Scientist: The target is an HTH cro/C1-type domain-containing protein from Pseudomonas, possibly just one domain of it. Its sequence is: MDTLRTFVGAKIKALRKLSGMSQAALAEKIGCDAPLVGCYERGIYLPGVEQLIKISLAFDVAPGELLPGGQDVLRTRLISLRQAIADKAIEVDSPESLEEILAFMNKFTTCNKSGEKI

The starting design is a 74-residue minibinder: SQAEVREEIREIREFYRALFELLDRKEQEAKEAAREQGKDSPEAFALIDQIFDAMREQPRATFEALLAEAEAQL

Structure prediction before any mutation:
Amino acid sequence: MDTLRTFVGAKIKALRKLSGMSQAALAEKIGCDAPLVGCYERGIYLPGVEQLIKISLAFDVAPGELLPGGQDVLRTRLISLRQAIADKAIEVDSPESLEEILAFMNKFTTCNKSGEKI
Amino acid sequence: SQAEVREEIREIREFYRALFELLDRKEQEAKEAAREQGKDSPEAFALIDQIFDAMREQPRATFEALLAEAEAQL
């Protein structure tokens, strides 16, 4: 289970390495010392909001890229709910009942486009 | 442990509270700058509101999702 600070720390480390930047170079860009960057990356401290913004600017990314996306949490919930639905469907032993369930589920699959934007 | 989950919930709430307070402050600064330049029409302020409302959308969704995930573990 990832905490907010662990997730943010892993993202900082990944982006720093992709940028070819040392911890000291990042620290200089965001106005702190290199040991503090190390603490962020290990999930020891969570950067404050203003520091997170400076970090995102140093990597030329939106601040939201350093935070867990709502899509990852929702995807985990969807997987769990889909499994529970499948488990309940096994308990239904009549073709007519399964057909009614499928017809009901079609209301939620919608004919409209339902893509998600990142 | 539940104590660790409660601390995580507190950290999530505190971080996102600070984020939304910062966005509110930045919105006020934009309105003050527009006022100082004589560009303070109701349409200009409505545009500033719309920009900052858009900036709040993903952080609000992420906050709610993180909080729901952590609370499910209590």

Where is the site?

Colleague: It spans the target's N-terminus, the stretch from Leu46 to Ile53, and the loops and helices from Ala62 to Arg77. Two binder helices face it. Every structure and outcome here is a prediction about the interface, untested by experiment.

Scientist: Take tryptophan in place of Phe15, on the binder's first helix. The phenylalanine rests against target Leu4, Leu46, Val49 and Leu67.

Colleague: Predicted affinity falls, and the model finds no reliable pose. The starting design may not accommodate the larger ring in this hydrophobic patch.

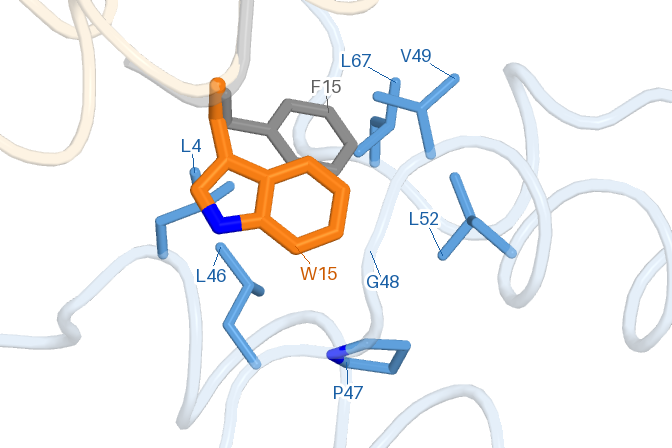
Tryptophan in place of Phe15 near target Leu4, Leu46, Val49 and Leu67, with the old side chain gray, the new one orange and target residues blue. In every panel, a dashed line is a polar contact in that particular model; the text follows the consensus of the predictions, so the two can differ.

Scientist: What about valine in place of Glu11 and phenylalanine in place of Gln73? Glu11 forms a salt bridge with target Arg5 and touches Leu46, while Gln73 meets target Met1.

Colleague: The pair is predicted to be deleterious, with the pose uncertain. Both trade polar side chains for hydrophobic ones, and either could be responsible.

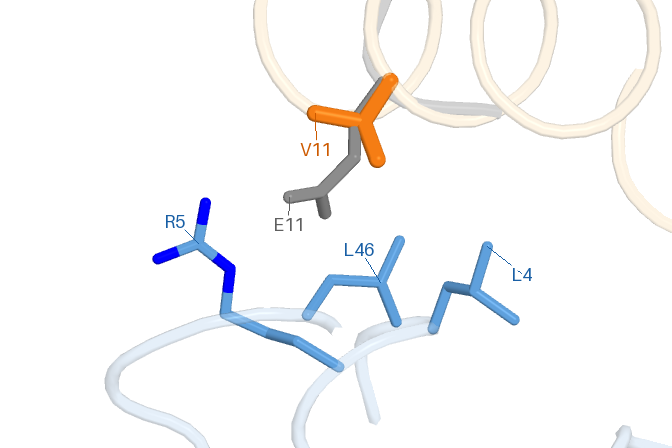
Valine in place of Glu11, near target Arg5 and Leu46.

Scientist: Suppose we combine tryptophan in place of Phe15, lysine in place of Arg60, glutamine in place of Ala65 and leucine in place of Gln73. Ala65 touches target Val73, and Arg60 has no lasting contact.

Colleague: Predicted affinity falls, and the placement is unclear. The other substitutions do not rescue the tryptophan.

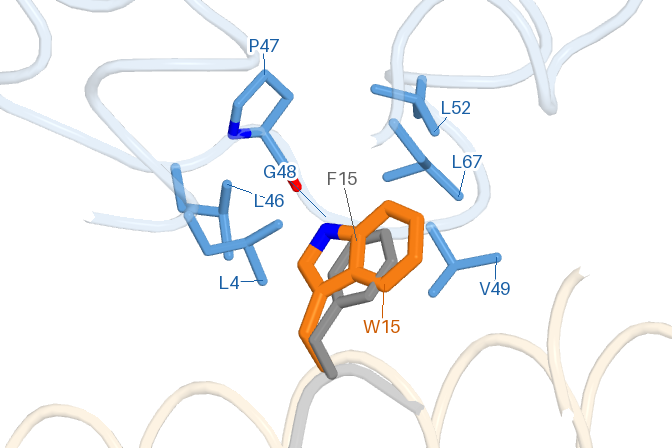
Tryptophan in place of Phe15, overlaid on the earlier pose near target Leu4, Leu46 and Val49.

Scientist: And isoleucine in place of Glu11, Arg5's partner, on its own?

Colleague: That is predicted to be deleterious, with no dependable pose. A branched hydrophobic residue probably suits this position less than a long, charged one.

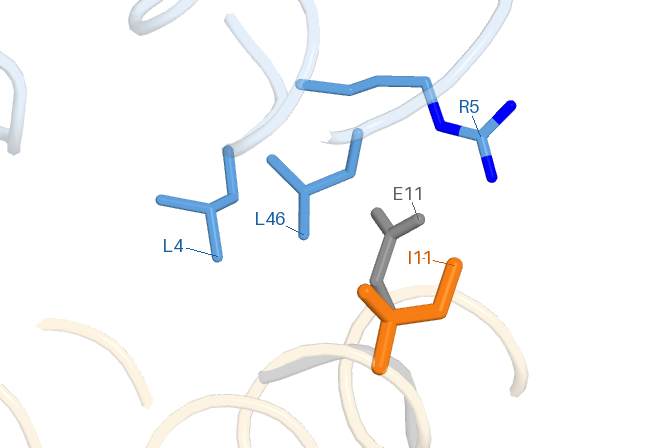
Isoleucine in place of Glu11, near target Arg5 and Leu46.

Scientist: How about tyrosine in place of Phe15, in the hydrophobic patch, and methionine in place of Ala65, beside target Val73?

Colleague: Together they lower predicted affinity and leave the pose unresolved. Burying a hydroxyl can be costly, though the longer methionine might also be responsible.

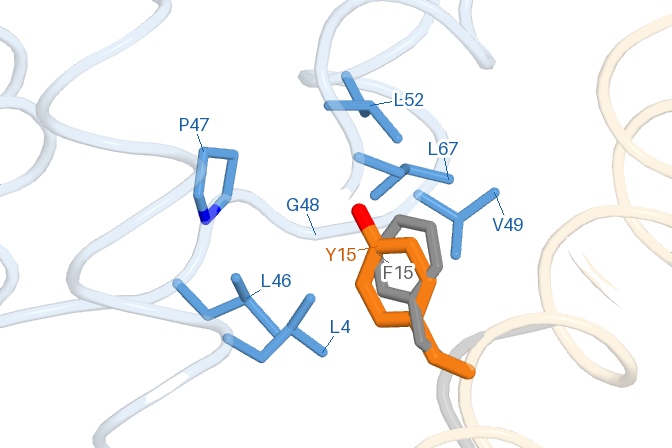
Tyrosine in place of Phe15, near target Leu4, Leu46, Val49 and Leu67.

Scientist: Consider glycine in place of Glu11, lysine in place of Phe15, phenylalanine in place of Leu66 and tyrosine in place of Ala68. Leu66 lies against target Pro68, and Ala68 has no regular partner.

Colleague: Predicted affinity falls, without a trustworthy pose. A charge among leucines and a helix-loosening glycine are both plausible causes.

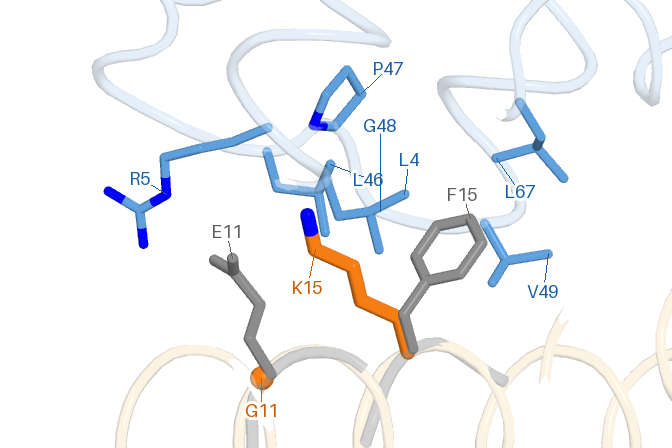
Lysine in place of Phe15 and glycine in place of Glu11, near target Leu4, Arg5 and Leu46.

Scientist: On the second helix, Thr62 hydrogen-bonds to the backbone of target Pro68. What does serine in place of Thr62 do?

Colleague: Predicted affinity rises, making this the incumbent, the best design so far. Serine keeps the hydrogen bond. Binder Ile48, Ala54 and Gln58 gain contacts with target Phe104, Leu81 and Leu74, respectively. Dropping a methyl group may let the helix settle closer.

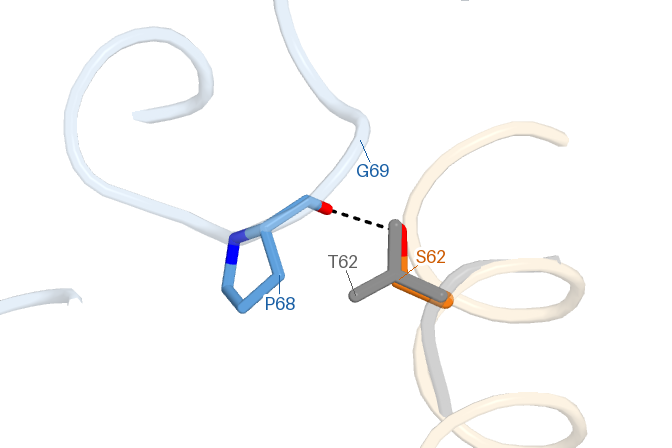
Serine in place of Thr62, beside target Pro68 and Gly69.

Scientist: With Ser62 kept, Phe15 also reaches target Leu52. What of aspartate in place of Phe15?

Colleague: It is predicted to be deleterious, and no convincing pose emerges. A short, charged side chain probably leaves the patch unfilled and is costly to remove from water.

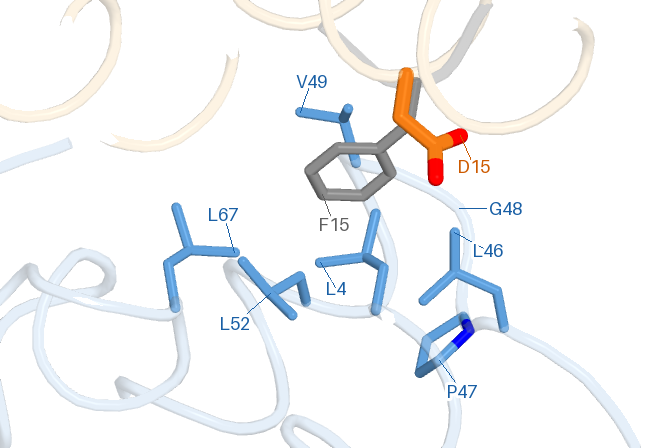
Aspartate in place of Phe15, near target Leu4, Val49, Leu52 and Leu67.

Scientist: Take leucine in place of Ala54 and methionine in place of Gln58. Ala54 touches target Leu81, and Gln58 touches target Gly70 and Leu74.

Colleague: Predicted affinity falls sharply. With the pose in doubt, there are no contacts to explain why.

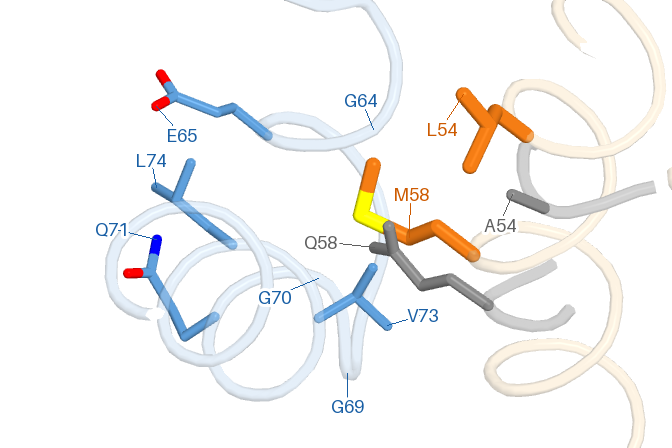
Methionine in place of Gln58 and leucine in place of Ala54, near target Gly70, Val73 and Leu74.

Scientist: What about lysine in place of Glu11, tryptophan in place of Phe15, glycine in place of Ala54 and leucine in place of Glu57? The first three have the partners already described, and Glu57 forms a salt bridge with target Arg77.

Colleague: The set is predicted to be strongly beneficial, and all four enter the incumbent. Trp15 covers the same patch and adds a hydrogen bond to the backbone of target Pro47. Lys11 meets target Met1, as do binder Glu8, through a backbone hydrogen bond, and Ile12. Binder Leu22 reaches target Glu50. Gly54 has no stable partner, Leu57 grazes target Val73, and both salt bridges go, as do the contacts with target Phe104 and between Glu8 and target Thr3.

Tryptophan offers a hydrogen-bond donor that phenylalanine lacks. Since it lowers predicted affinity alone in the starting design, any benefit seems to depend on the surrounding sequence.

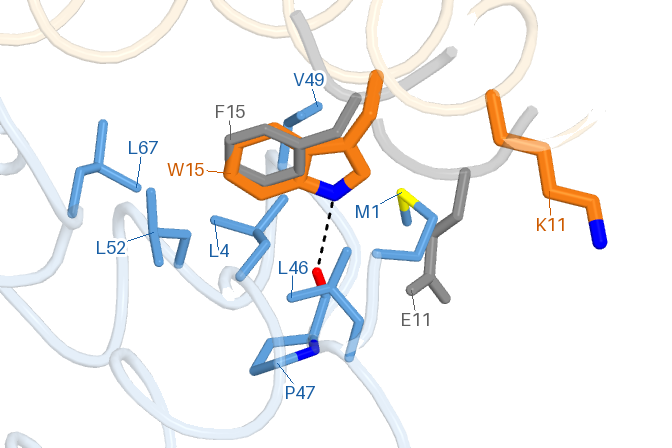
Tryptophan in place of Phe15 and lysine in place of Glu11, near target Met1, Leu46, Pro47 and Val49.

Scientist: From there, consider glutamate in place of Leu19 and aspartate in place of Glu69. Leu19 touches target Val49, and Glu69 hydrogen-bonds to target Thr3.

Colleague: Predicted affinity falls steeply, with no reliable pose. Glutamate may bring charge to a hydrophobic contact, and aspartate may be too short to reach Thr3.

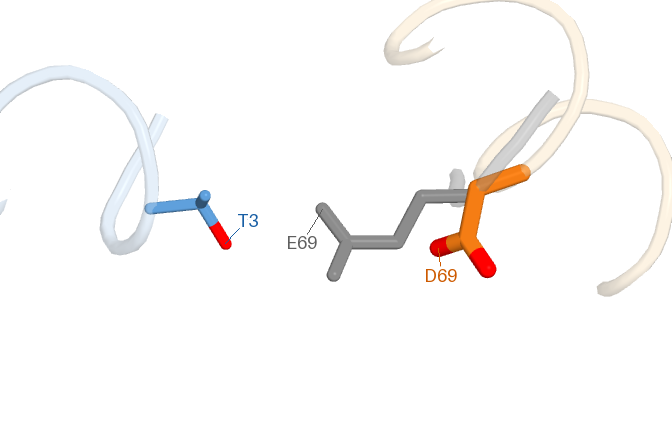
Aspartate in place of Glu69, near target Thr3.

Scientist: And valine in place of Leu19, with methionine in place of Leu66? Leu66 now sits against target Thr3, Leu4 and Pro68.

Colleague: These are predicted to be strongly deleterious, and the placement is uncertain. Both remain hydrophobic, so leucine's shape probably matters at one position or both.

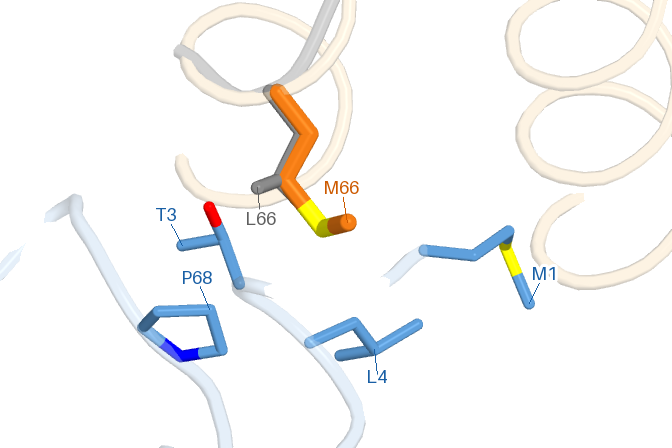
Methionine in place of Leu66, near target Thr3, Leu4 and Pro68.

Scientist: What happens with methionine in place of Gln58 and valine in place of Pro59? Gln58 hydrogen-bonds to target Gln71 and the Gly64 backbone, and touches Gly70 and Leu74. Pro59 meets target Gly64 and Leu67.

Colleague: Predicted affinity rises, and both join the incumbent. Met58 gives up the hydrogen bonds but spreads over target Ala62, Gly64, Glu65, Gly70, Val73 and Leu74. Val59 keeps the Leu67 contact, and binder Leu19 gains target Leu52. Flexible methionine may fit the surface around those glycines, and removing proline may steady the helix, but the effects cannot be separated.

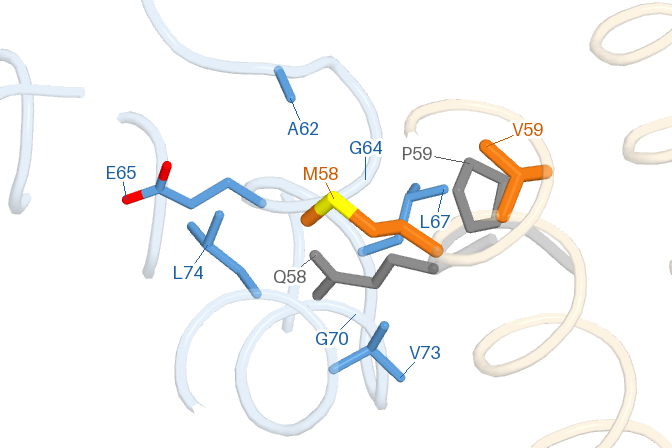
Methionine in place of Gln58 and valine in place of Pro59, near target Gly64, Leu67, Val73 and Leu74.

Scientist: How about leucine in place of Gly54 and glutamate in place of Leu57? Gly54 just brushes target Arg77, and Leu57 touches target Val73.

Colleague: The pair is predicted to be beneficial and carries forward. Leu54 lies against Arg77, while Glu57 touches Val73 without regaining its salt bridge. Leucine favors a helix more than glycine does and may cover arginine's hydrocarbon stem. The incumbent now holds Leu54 and Met58, the pair that sharply lowers predicted affinity in an earlier background.

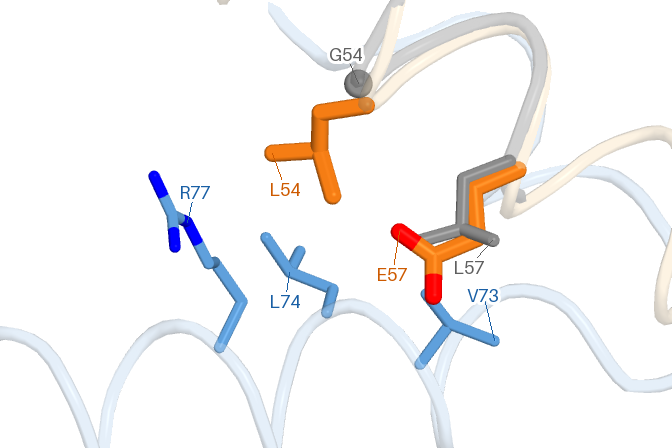
Leucine in place of Gly54 and glutamate in place of Leu57, near target Val73 and Arg77.

Scientist: Then valine in place of Leu54, against Arg77?

Colleague: Predicted affinity falls. Valine still touches Arg77, so the contacts alone do not explain it. Its shorter reach or weaker helix preference might.

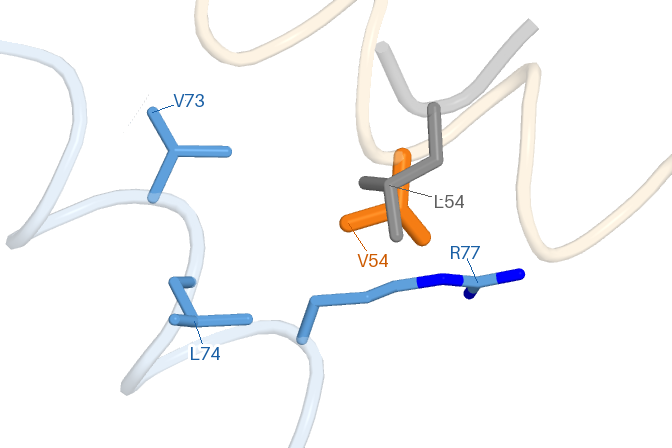
Valine in place of Leu54, near target Leu74 and Arg77.

Scientist: Binder Tyr16 rests on target Leu4. What about phenylalanine in place of Tyr16?

Colleague: It is predicted to be neutral, so the incumbent keeps tyrosine. Phenylalanine lightly touches target Leu4 and Leu67, and the hydroxyl appears to contribute little.

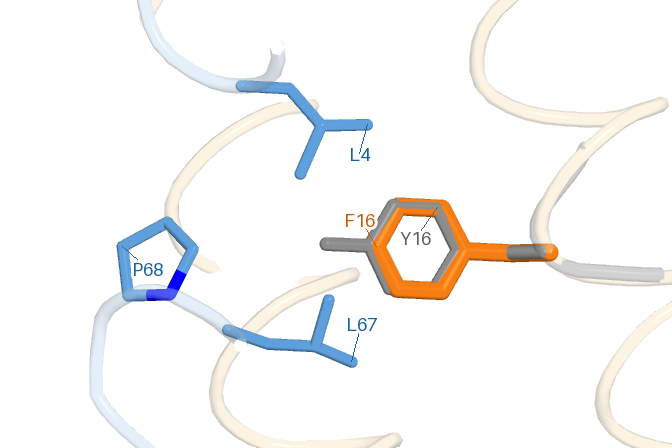
Phenylalanine in place of Tyr16, near target Leu4 and Leu67.

Scientist: Take arginine in place of Ile12 and glutamate in place of Leu66. Ile12 meets target Met1, and Leu66 meets target Thr3, Leu4 and Pro68.

Colleague: Predicted affinity falls a long way, and the pose becomes unclear. Both put charge into largely nonpolar contacts, a likely cost.

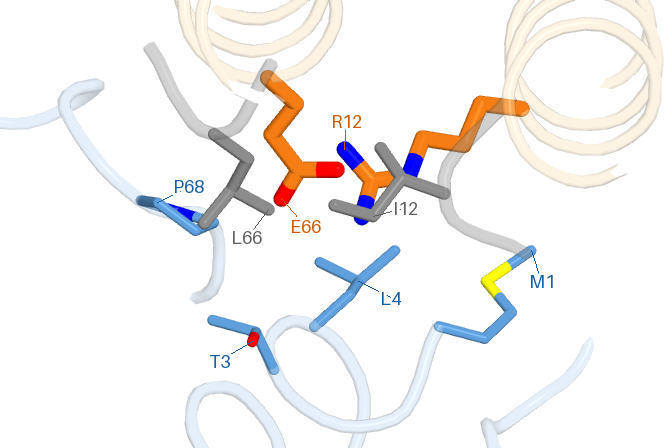
Glutamate in place of Leu66 and arginine in place of Ile12, near target Met1, Leu4 and Pro68.

Scientist: And glutamate in place of Lys11, with tyrosine in place of Ala18? Lys11 touches target Met1, and Ala18 touches target Val49.

Colleague: That is predicted to be strongly deleterious. Both positions keep their partners, but binder Tyr16 loses target Leu4, and binder Glu69 loses target Thr3. The bulky ring or the reversed charge may shift the binder away from the target's N-terminal helix.

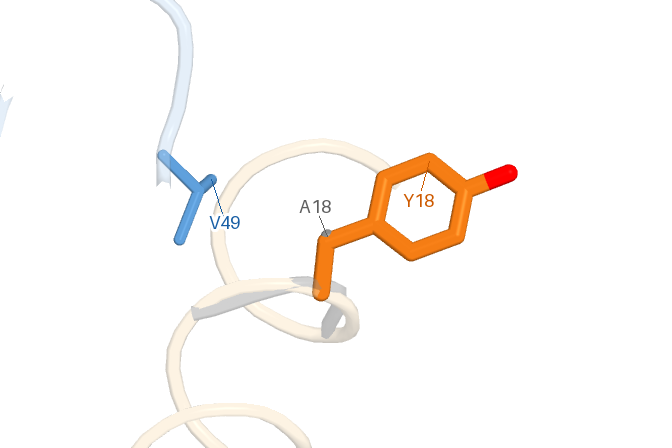
Tyrosine in place of Ala18, beside target Val49.

Scientist: Which design stands best overall?

Colleague: The incumbent, with Lys11, Trp15, Leu54, Met58, Val59 and Ser62. Its interface is modelled with confidence, and its predicted affinity is far above the starting design's.

Its sequence is: SQAEVREEIRKIREWYRALFELLDRKEQEAKEAAREQGKDSPEAFALIDQIFDLMREMVRASFEALLAEAEAQL

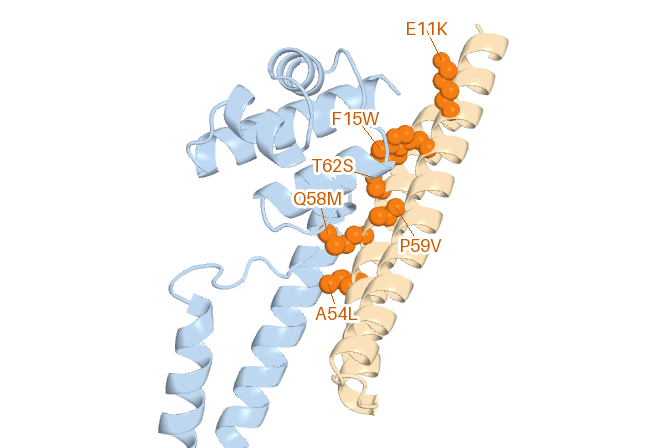
The final complex, with the target pale blue, the binder pale orange and side chains that differ from the start as orange spheres.

Scientist: What does this target want from a binder?

Colleague: The predictions favor a mostly hydrophobic face with a few well-placed hydrogen bonds. On the first helix, Trp15 fills the patch around target Leu4, Leu46 and Val49 and bonds to the Pro47 backbone. Ala18, Leu19 and Leu22 surround target Val49, while Glu8, Lys11 and Ile12 hold target Met1. Position 16 accepts tyrosine or phenylalanine.

On the second helix, they favor leucine at 54 against target Arg77, methionine at 58 across target Gly64 to Leu74, and valine at 59 on target Leu67. A small hydroxyl at 62 bonds to target Pro68, Leu66 fits beside it, and Glu69 reaches target Thr3.

They disfavor charge at 15, isoleucine at 11 and valine at 54. Evidence from combined substitutions also warns against charge at 12, 19 or 66, reshaping Leu19 or Leu66, and bulk at 18. Trp15, Leu54 and Met58 each appear in both losing and winning designs, so they are best judged together with the rest of the sequence.